The chemical problem at this site is how to grip a surface where many side chains are small. The target, an RsaL-like helix-turn-helix (HTH) domain-containing protein from Aquitalea, offers alanines, serines and exposed backbone, interrupted by two aromatic rings, a proline and a few charges. The binder is an antibody Fv. Every structure and binding verdict here comes from computation, with nothing measured.

Target sequence: MNNLQRRRELFRAGDYGLLRQLLGMSQAQFWSAIGVSQAAGSRYEASGFAPETITHALRLTHVENIDFRTVSADNIRTTA

Starting Fv: VH: EVQLVESGGGLIQPGGSLRLSCVVSGFTVSKSAVSWIRQAPGKGLEWVSVIQRNGKIYYADSVKGRFTISRDSSQNTLYLQMNSLRAEDTAVYYCAREGYGLDAWGQGTLVTVSS VL: DIQMTQSPSPLSASVGDRVTITCQASQDVDTLLNWYQQKPGKAPKLLIHDASSLHAGVPSRFSGSGSGTDFTFTISSLQPEDIATYYCQQSYSTELTFGGGTKVEIK

The two are predicted to dock like this:
């Protein structure tokens, strides 16, 4: 199973802490990247539930690895 | 349908022990944060303990060293082992799942600690 | 731990009144503040999560607002079935704490 498939699997399952660990990020790094405080992020990891706007941001940023500074038709896919 | 059902409450003397069970359905106990919350007769709600998705466990100071939370994924059940019971532990004990807030609760089981 | 102070307690109001309950946290809890309704002999029921988000199936006369340390819960027009005790609860820390409760009665 490749890294992208694993990220998608963890995200769908609500395993946000495991997703973060797969990416090698601290809680502060992972959650601040989408504008969420460490405290709120800790709660979402503990429960596996997050508001819809936050899960959309998680998917775009940490699952699909979209870097908005480099997004174009040619690089919309993962650049691994 | 998410359901939580507590059992194991009863009358016990101070210093005694009880084991509470919470059988859950509609979700997997190991895939959620699940807490015990208690309410003394005529009083407010008090958080007791939680086991998180990652297996980390936390207790209220009032029960540390006396109570042990655990779960059994094969039976989809949460437990609370209560030792060295005191009169102030008398309460209805609820199990509750953390989703968006504590969004699913059981009906509660009464524990009475009295001479 | 984080202490939650509710007021008023108790509260008497007439059917149709606007009811306001406040909750003050001893430290900043962001918007990680929930509201519950409890009727005698029943388990609590989640009404509002994350300060202002209405839980599924909860009537729109219930609302919540606030952030940081000061939070407000409002029933826009009190109905007979709203007679209950209401609790705030912070989820900022792992060690959850509840307010003391506000019993709402019909005068």
């Amino acid at each position: 199973m490749n890294n992208l498939q694993r990220r998608r699997e963890l995200f769908r399952a609500g395993d946000y802490g495991l997703l973060r660990q797969l990416l090698g990020m601290s809680q502060a790094q992972f959650w601040s990247a989408i504008g969420v405080s460490q405290a709120a992020g800790s709660r979402y990891e503990a429960s596996g539930f997050a508001p819809e706007t936050i899960t959309h941001a998680l998917r775009l940023t940490h699952v699909e690895n979209i870097d908005f500074r480099t997004v174009s038709a040619d690089n919309i896919r993962t650049t691994a | 349908e998410v359901q939580l059902v507590e059992s194991g409450g009863g009358l016990i003397q101070p210093g005694g022990s009880l084991r509470l069970s919470c059988v859950v359905s509609g979700f997997t106990v190991s895939k959620s944060a699940v807490s015990w919350i208690r309410q003394a007769p005529g009083k407010g709600l008090e958080w007791v303990s939680v086991i998180q998705r990652n297996g980390k466990i936390y207790y209220a100071d009032s029960v540390k060293g006396r109570f042990t939370i655990s779960r059994d994924s094969s039976q989809n059940t949460l437990y609370l082992q209560m030792n060295s019971l005191r009169a102030e532990d008398t309460a209805v004990y609820y199990c509750a799942r953390e989703g968006y807030g504590l969004d699913a609760w059981g009906q509660g089981t009464l524990v009475t600690v009295s001479s | 731990d984080i202490q939650m102070t509710q007021s008023p307690s108790p509260l008497s109001a007439s059917v149709g009144d606007r009811v306001t309950i406040t909750c003050q946290a001893s430290q900043d809890v962001d918007t990680l503040l929930n509201w519950y309704q409890q009727k005698p002999g029943k388990a609590p029921k989640l009404l509002i999560h994350d300060a202002s988000s209405l839980h599924a199936g909860v009537p729109s006369r219930f609302s919540g607002s606030g952030s940081g340390t000061d939070f407000t819960f409002t029933i826009s027009s009190l109905q007979p079935e709203d007679i209950a005790t209401y609790y705030c609860q912070q989820s900022y820390s792992t060690e959850l704490t509840f307010g003391g409760g506000t019993k709402v009665e019909i005068k």

Numbering is sequential along each chain, rather than following an antibody scheme. At the start, heavy-chain CDR-H2 meets target Ala13, Asp15 and Ala46, while CDR-H3 reaches Arg43, Ser47 and Phe49 through Pro51. The light chain covers target Ser37, Ala39, Ala40 and Arg43. Each mutant is built on, and compared with, the incumbent, meaning the best design so far.

The first mutant is heavy-chain p.Gln52Asp + light-chain p.Thr31Ile. The glutamine rests against target Ala46, and the threonine has no consistent contact. Applied to the incumbent, the pair is predicted to disfavor binding. No reliable pose emerges, so it is only a guess that a shorter, charged side chain suits the alanine's methyl group poorly.

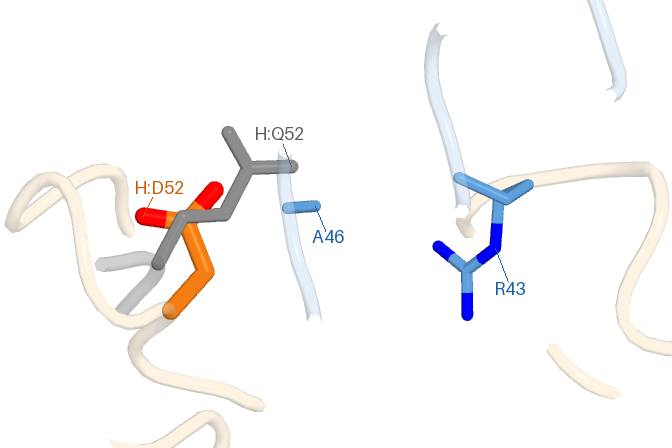
Heavy-chain p.Gln52Asp near target Arg43 and Ala46, with the old side chain gray, the new one orange and target residues blue. Dashes in these pictures mark polar contacts in a single prediction; the text goes by what most predictions agree on, which may be fewer bonds.

Heavy-chain p.Gly99Ala + light-chain p.Leu32Arg changes a glycine that grazes target Ser47 and Phe49 and a leucine packed against Ala40. It yields a looser binder in the model, with no dependable pose. Arginine may be repelled by target Arg43, or CDR-H3 may need glycine's flexibility.

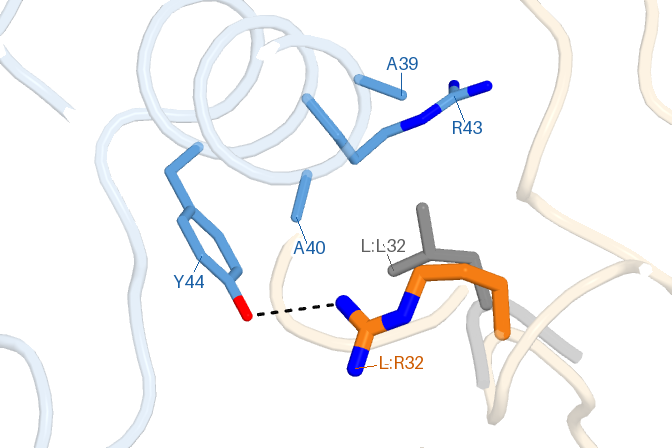
Light-chain p.Leu32Arg with target Ala39, Ala40, Arg43 and Tyr44.

Take heavy-chain p.Glu98Ile + light-chain p.Ser53Phe. The glutamate forms a salt bridge with target Arg43 and packs against Ser47, while the serine makes no lasting contact. This change is predicted to enhance affinity and becomes the incumbent. Isoleucine only brushes target Ser47 and Phe49, but the new phenylalanine lies against Pro51. Light-chain Leu32 also reaches target Tyr44, while light-chain Ser91 loses its backbone hydrogen bond to Arg43. The added nonpolar packing plausibly outweighs the lost polar bonds.

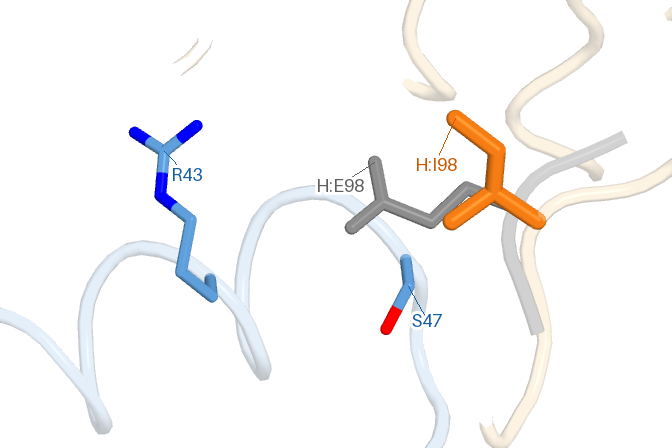
Heavy-chain p.Glu98Ile with target Arg43 and Ser47.

Light-chain p.Phe53Ser + p.Thr94Pro removes that ring from target Pro51 and replaces a threonine now just skimming Arg43. My read of the prediction: probably a loss in affinity. Proline packs against target Arg43, but serine finds no partner, and heavy-chain Arg53 loses packing along target Ala46 to Gly48. Uncovering Pro51 likely contributes.

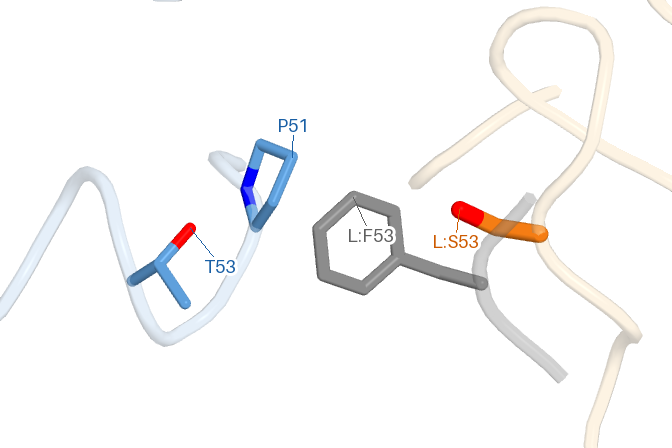
Light-chain p.Phe53Ser with target Pro51 and Thr53.

In heavy-chain p.Ile98Leu + light-chain p.Asp30Glu, the outgoing isoleucine grazes target Ser47 and Phe49 and the aspartate hydrogen-bonds to Ser37. If we introduce both, we expect tighter binding, and they carry forward. Leucine and glutamate make the same contacts as their predecessors, which leaves the gain unexplained.

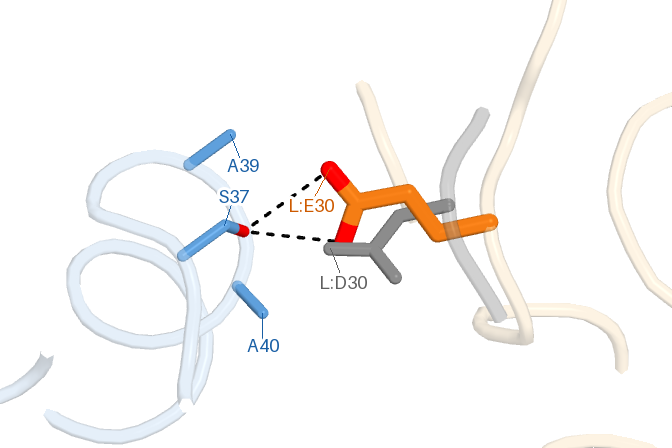
Light-chain p.Asp30Glu with target Ser37, Ala39 and Ala40.

Next is heavy-chain p.Arg53Pro + light-chain p.Tyr92Asn. The arginine pairs with target Asp15, hydrogen-bonds to the Ala13 backbone, bonds backbone to backbone with Ala46, and packs along Ala46 to Gly48. The tyrosine covers target Ala39. The pair is predicted to strongly disfavor binding, and no convincing pose forms. Proline has neither a positive charge nor a backbone NH, so it probably dismantles much of that network.

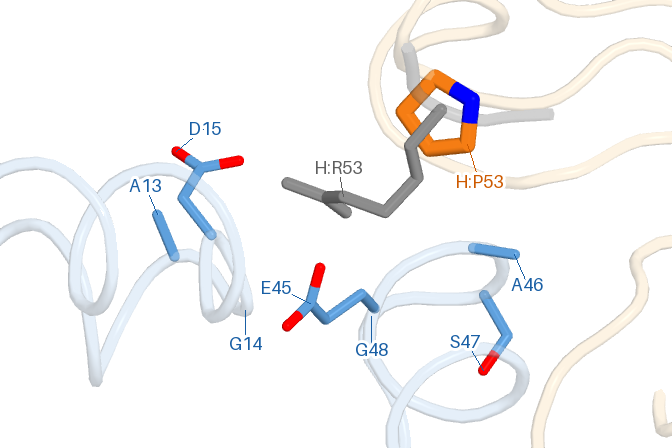
Heavy-chain p.Arg53Pro laid onto the earlier design's pose, with target Ala13 to Asp15 and Glu45 to Gly48.

Heavy-chain p.Tyr100Leu + light-chain p.Ser93Trp replaces a ring lying on target Phe49 and Ala50 and a serine at the edge of Arg43. The modelled result is a much looser binder. Leucine packs on target Phe49 through Pro51, and tryptophan only skims Arg43. However, light-chain Phe53 leaves target Pro51, light-chain Leu32 trades Tyr44 for Arg43, and heavy-chain Arg53 leaves Gly48. The neighbors' packing seems to suffer.

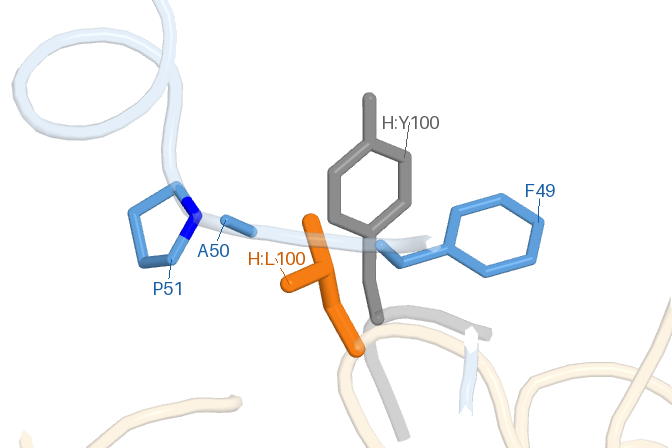
Heavy-chain p.Tyr100Leu with target Phe49, Ala50 and Pro51.

Heavy-chain p.Arg53Pro + light-chain p.Phe53His alters the arginine bonded to target Ala13, Asp15 and Ala46 and the ring on Pro51. This change is predicted to reduce affinity sharply, leaving no trustworthy pose. The proline is the shared suspect with its earlier pairing, though the more polar histidine may contribute.

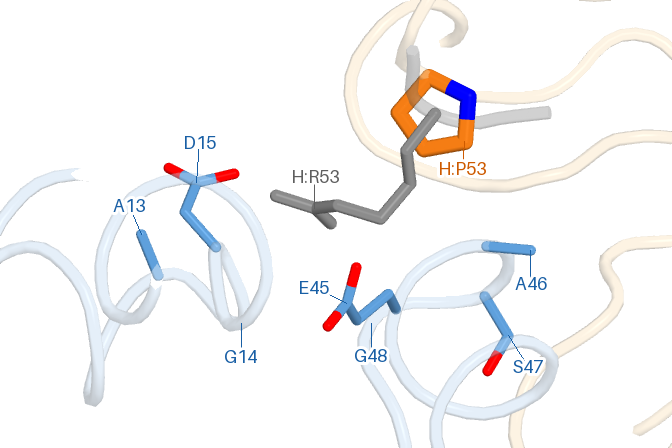
Heavy-chain p.Arg53Pro placed on the earlier design's pose, beside target Ala13 to Asp15 and Glu45 to Gly48.

Light-chain p.Glu30Asp + p.Thr94Tyr shortens the acid bonded to target Ser37 and enlarges the threonine skimming Arg43. I read the model as showing a probable large loss in affinity. Aspartate keeps its bond, and tyrosine hydrogen-bonds to target Ser42 and Arg43 while packing on the latter. Yet heavy-chain Arg53 loses its backbone bond to target Ala46, so the new contacts may come at the price of shifting the Fv.

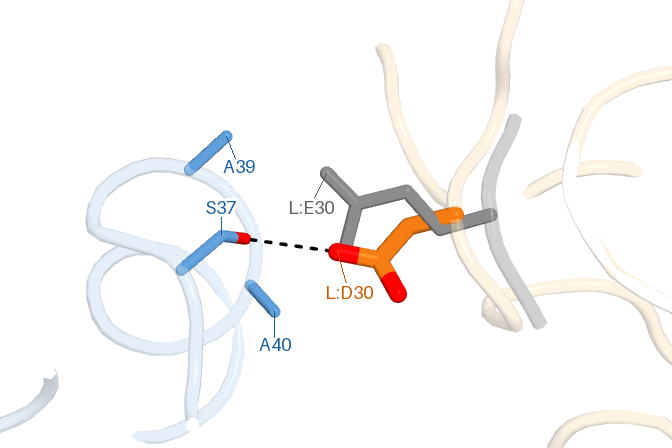
Light-chain p.Glu30Asp with target Ser37, Ala39 and Ala40.

Heavy-chain p.Tyr100Val + light-chain p.Leu32Phe changes the residues covering target Phe49 and Ala50, and Ala40 and Tyr44, respectively. With both introduced, expect far looser binding. There is no credible pose to inspect, but valine may be too small for its patch, or phenylalanine too bulky for its own.

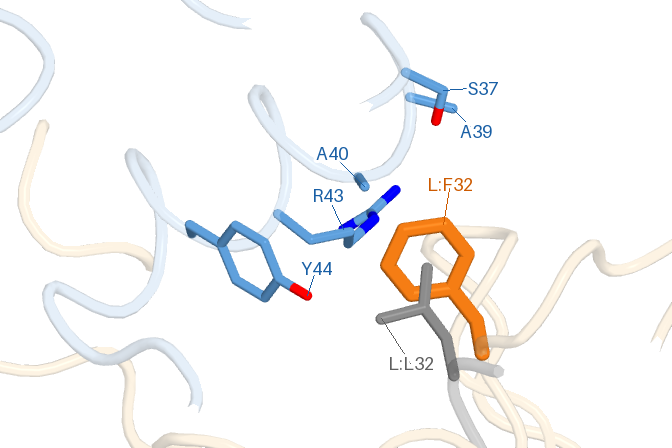
Light-chain p.Leu32Phe with target Ser37, Ala39, Ala40, Arg43 and Tyr44.

Heavy-chain p.Arg97Thr + light-chain p.Tyr92Trp swaps an arginine grazing target Phe49 and the tyrosine on Ala39. On the incumbent, this is computed to disfavor binding heavily. Tryptophan still covers target Ala39, threonine loses touch, and heavy-chain Arg53 again gives up its backbone bond to Ala46. Arginine at the base of CDR-H3 often supports that loop, so the damage could be indirect.

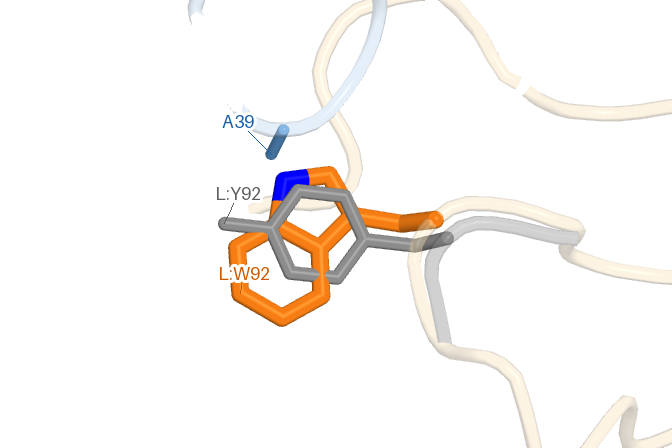
Light-chain p.Tyr92Trp with target Ala39.

Light-chain p.Phe53Ser + p.Thr94Pro returns on the current incumbent, replacing the ring on target Pro51 and the threonine beside Arg43. It yields a looser predicted binder. Proline again packs on target Arg43 and serine has no steady partner. This time light-chain His49 loses target Pro51 and light-chain Asp50 loses its hydrogen bond to Tyr44, suggesting that the ring may steady its neighbors.

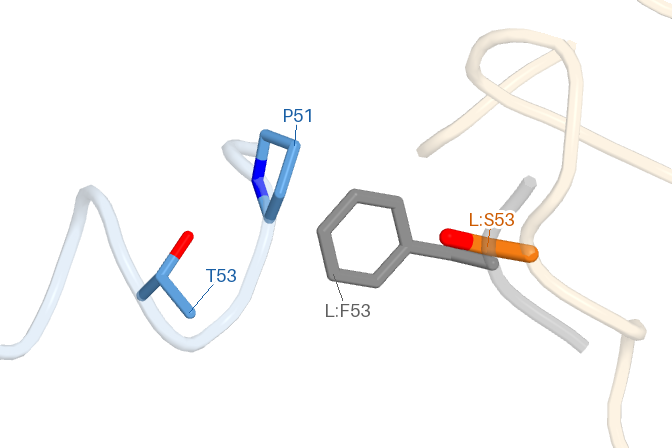
Light-chain p.Phe53Ser beside target Pro51 and Thr53.

Heavy-chain p.Asn54Asp + p.Tyr100Trp changes an asparagine with no regular contact and the tyrosine on target Phe49 and Ala50. The model calls it affinity-enhancing, making it the new incumbent. Tryptophan keeps that packing and adds a hydrogen bond to the Ala50 backbone, while light-chain Phe53 extends to target Thr53. The broad indole is the likelier contributor, although the aspartate, still without a partner, could act through charge.

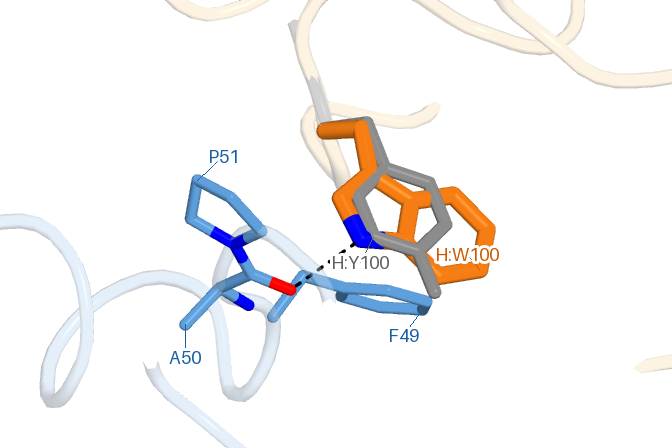
Heavy-chain p.Tyr100Trp with target Phe49, Ala50 and Pro51.

Heavy-chain p.Gln52Asn + light-chain p.Ser91Asp alters the glutamine on target Ala46 and a serine that brushes Arg43. My read of the computation: probably a major loss in affinity. No reliable pose results. An acid near arginine sounds attractive, but without good salt-bridge geometry it may simply pay the cost of shedding water.

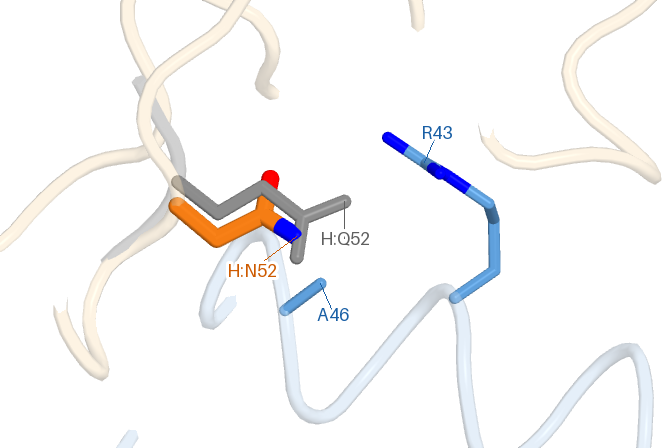
Heavy-chain p.Gln52Asn with target Arg43 and Ala46.

Light-chain p.Thr31Ile + p.Ser91Asp replaces a threonine with no steady partner and that same serine beside target Arg43. If we introduce these, the model gives much looser binding. Isoleucine only grazes target Tyr44, aspartate forms no salt bridge with Arg43, and light-chain Phe53 loses Thr53. This fits the idea of an uncompensated charge.

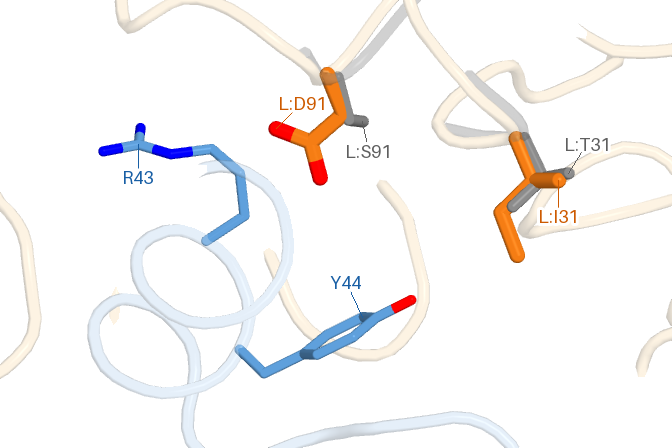
Light-chain p.Thr31Ile + p.Ser91Asp with target Arg43 and Tyr44.

Heavy-chain p.Trp100Tyr + light-chain p.Ser91Asp exchanges the indole on target Phe49 and Ala50, along with the serine near Arg43. The pair is predicted to strongly disfavor binding and has no dependable pose. Tyrosine supported a pose in earlier incumbents, so suspicion falls mainly on the aspartate.

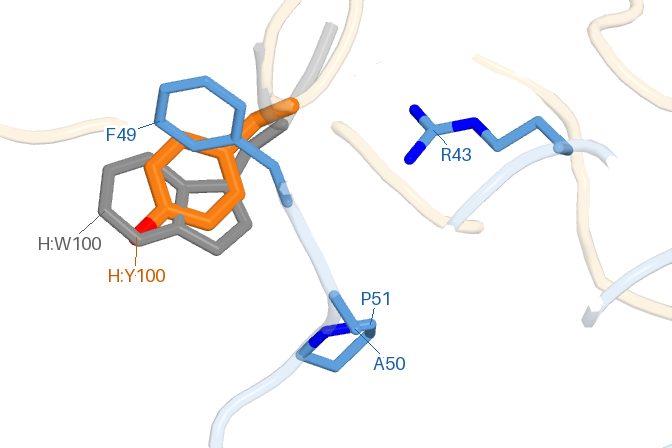
Heavy-chain p.Trp100Tyr with target Arg43, Phe49, Ala50 and Pro51.

Heavy-chain p.Gln52Asn + light-chain p.Leu96Trp shortens the glutamine on target Ala46 and enlarges a leucine with no stable target contact. It yields a far looser binder in the model. Asparagine still packs on Ala46, and the new tryptophan finds no target partner. Heavy-chain Leu98 gains packing on target Ser47, and light-chain Asp50 gains a salt bridge to Arg43. But heavy-chain Trp100 loses its bond to target Ala50, light-chain Leu32 leaves Tyr44, and light-chain His49 leaves Pro51. Extra bulk between the antibody chains may be displacing the loops.

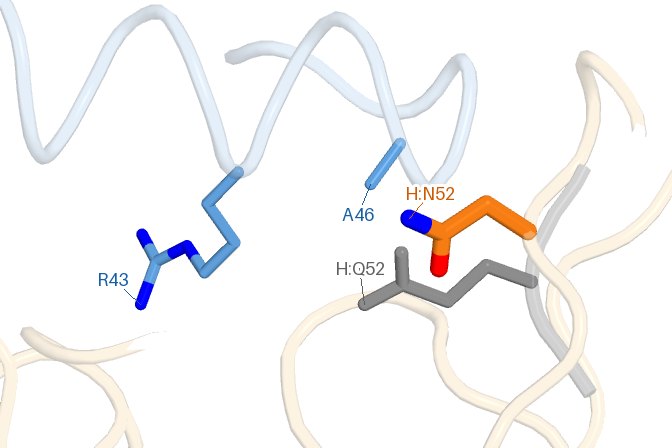
Heavy-chain p.Gln52Asn beside target Arg43 and Ala46.

Heavy-chain p.Trp100Phe + light-chain p.Ser91Gln changes the indole bonded to the target Ala50 backbone and the serine skimming Arg43. This is computed to be strongly affinity-reducing. Phenylalanine packs on target Phe49 and Ala50 but loses the hydrogen bond, and glutamine only grazes Arg43. Heavy-chain Arg53 gains a bond to the target Gly14 backbone, while light-chain Phe53 loses Thr53. The missing side-chain donor and crowding at light-chain position 91 are both plausible causes.

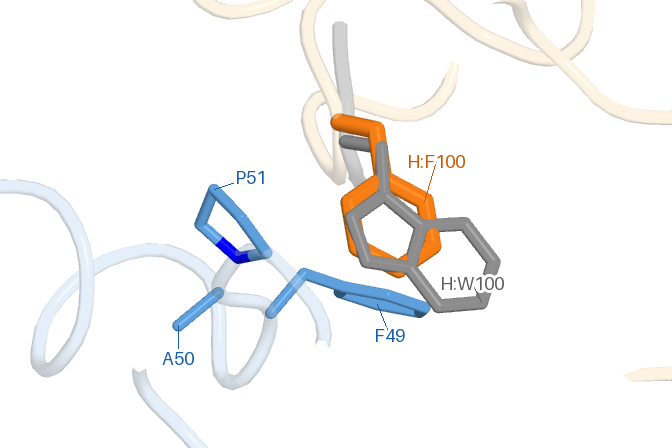
Heavy-chain p.Trp100Phe with target Phe49, Ala50 and Pro51.

The best design overall therefore carries heavy-chain p.Asn54Asp + p.Glu98Leu + p.Tyr100Trp and light-chain p.Asp30Glu + p.Ser53Phe. It is predicted to bind far better than the starting Fv, with moderate confidence in the modelled interface.

Final Fv: VH: EVQLVESGGGLIQPGGSLRLSCVVSGFTVSKSAVSWIRQAPGKGLEWVSVIQRDGKIYYADSVKGRFTISRDSSQNTLYLQMNSLRAEDTAVYYCARLGWGLDAWGQGTLVTVSS VL: DIQMTQSPSPLSASVGDRVTITCQASQDVETLLNWYQQKPGKAPKLLIHDASFLHAGVPSRFSGSGSGTDFTFTISSLQPEDIATYYCQQSYSTELTFGGGTKVEIK

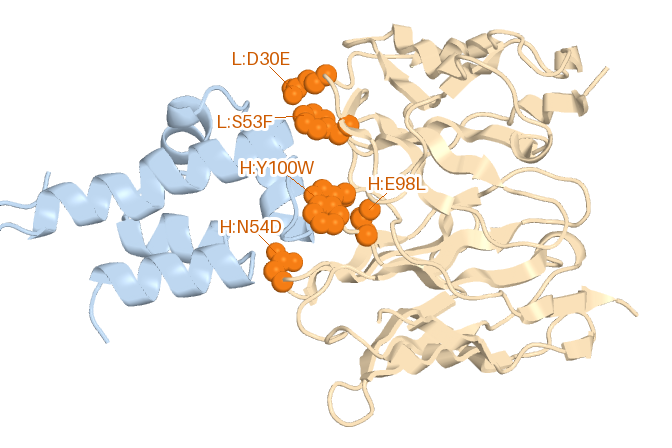
The whole final complex, with the target pale blue, the binder pale orange and side chains that differ from the start as orange spheres.

So what does this target want? Substitutions came in pairs, so individual preferences remain inferences. The predictions favor broad aromatic coverage of target Phe49 through Thr53: heavy-chain Trp100, which also hydrogen-bonds to the Ala50 backbone, and light-chain Phe53, flanked on Pro51 by light-chain His49 and Asp50. That aspartate also bonds to target Tyr44.

They favor heavy-chain Arg53 for its charge and backbone bonds at target Ala13, Asp15 and Ala46, with heavy-chain Gln52 against Ala46. On the light chain, they favor Glu30 bonding to target Ser37, medium-sized nonpolar Leu32 on Ala40 and Tyr44, and Tyr92 covering Ala39 while making a backbone hydrogen bond with Arg43.

A salt bridge to target Arg43 appears dispensable, since the best design has leucine at heavy-chain 98. The predictions argue against proline at heavy-chain 53, shortening heavy-chain Gln52, small or non-hydrogen-bonding side chains at heavy-chain 100, and aspartate or glutamine at light-chain 91. Above all, they discourage adding a contact if it unseats those already in place.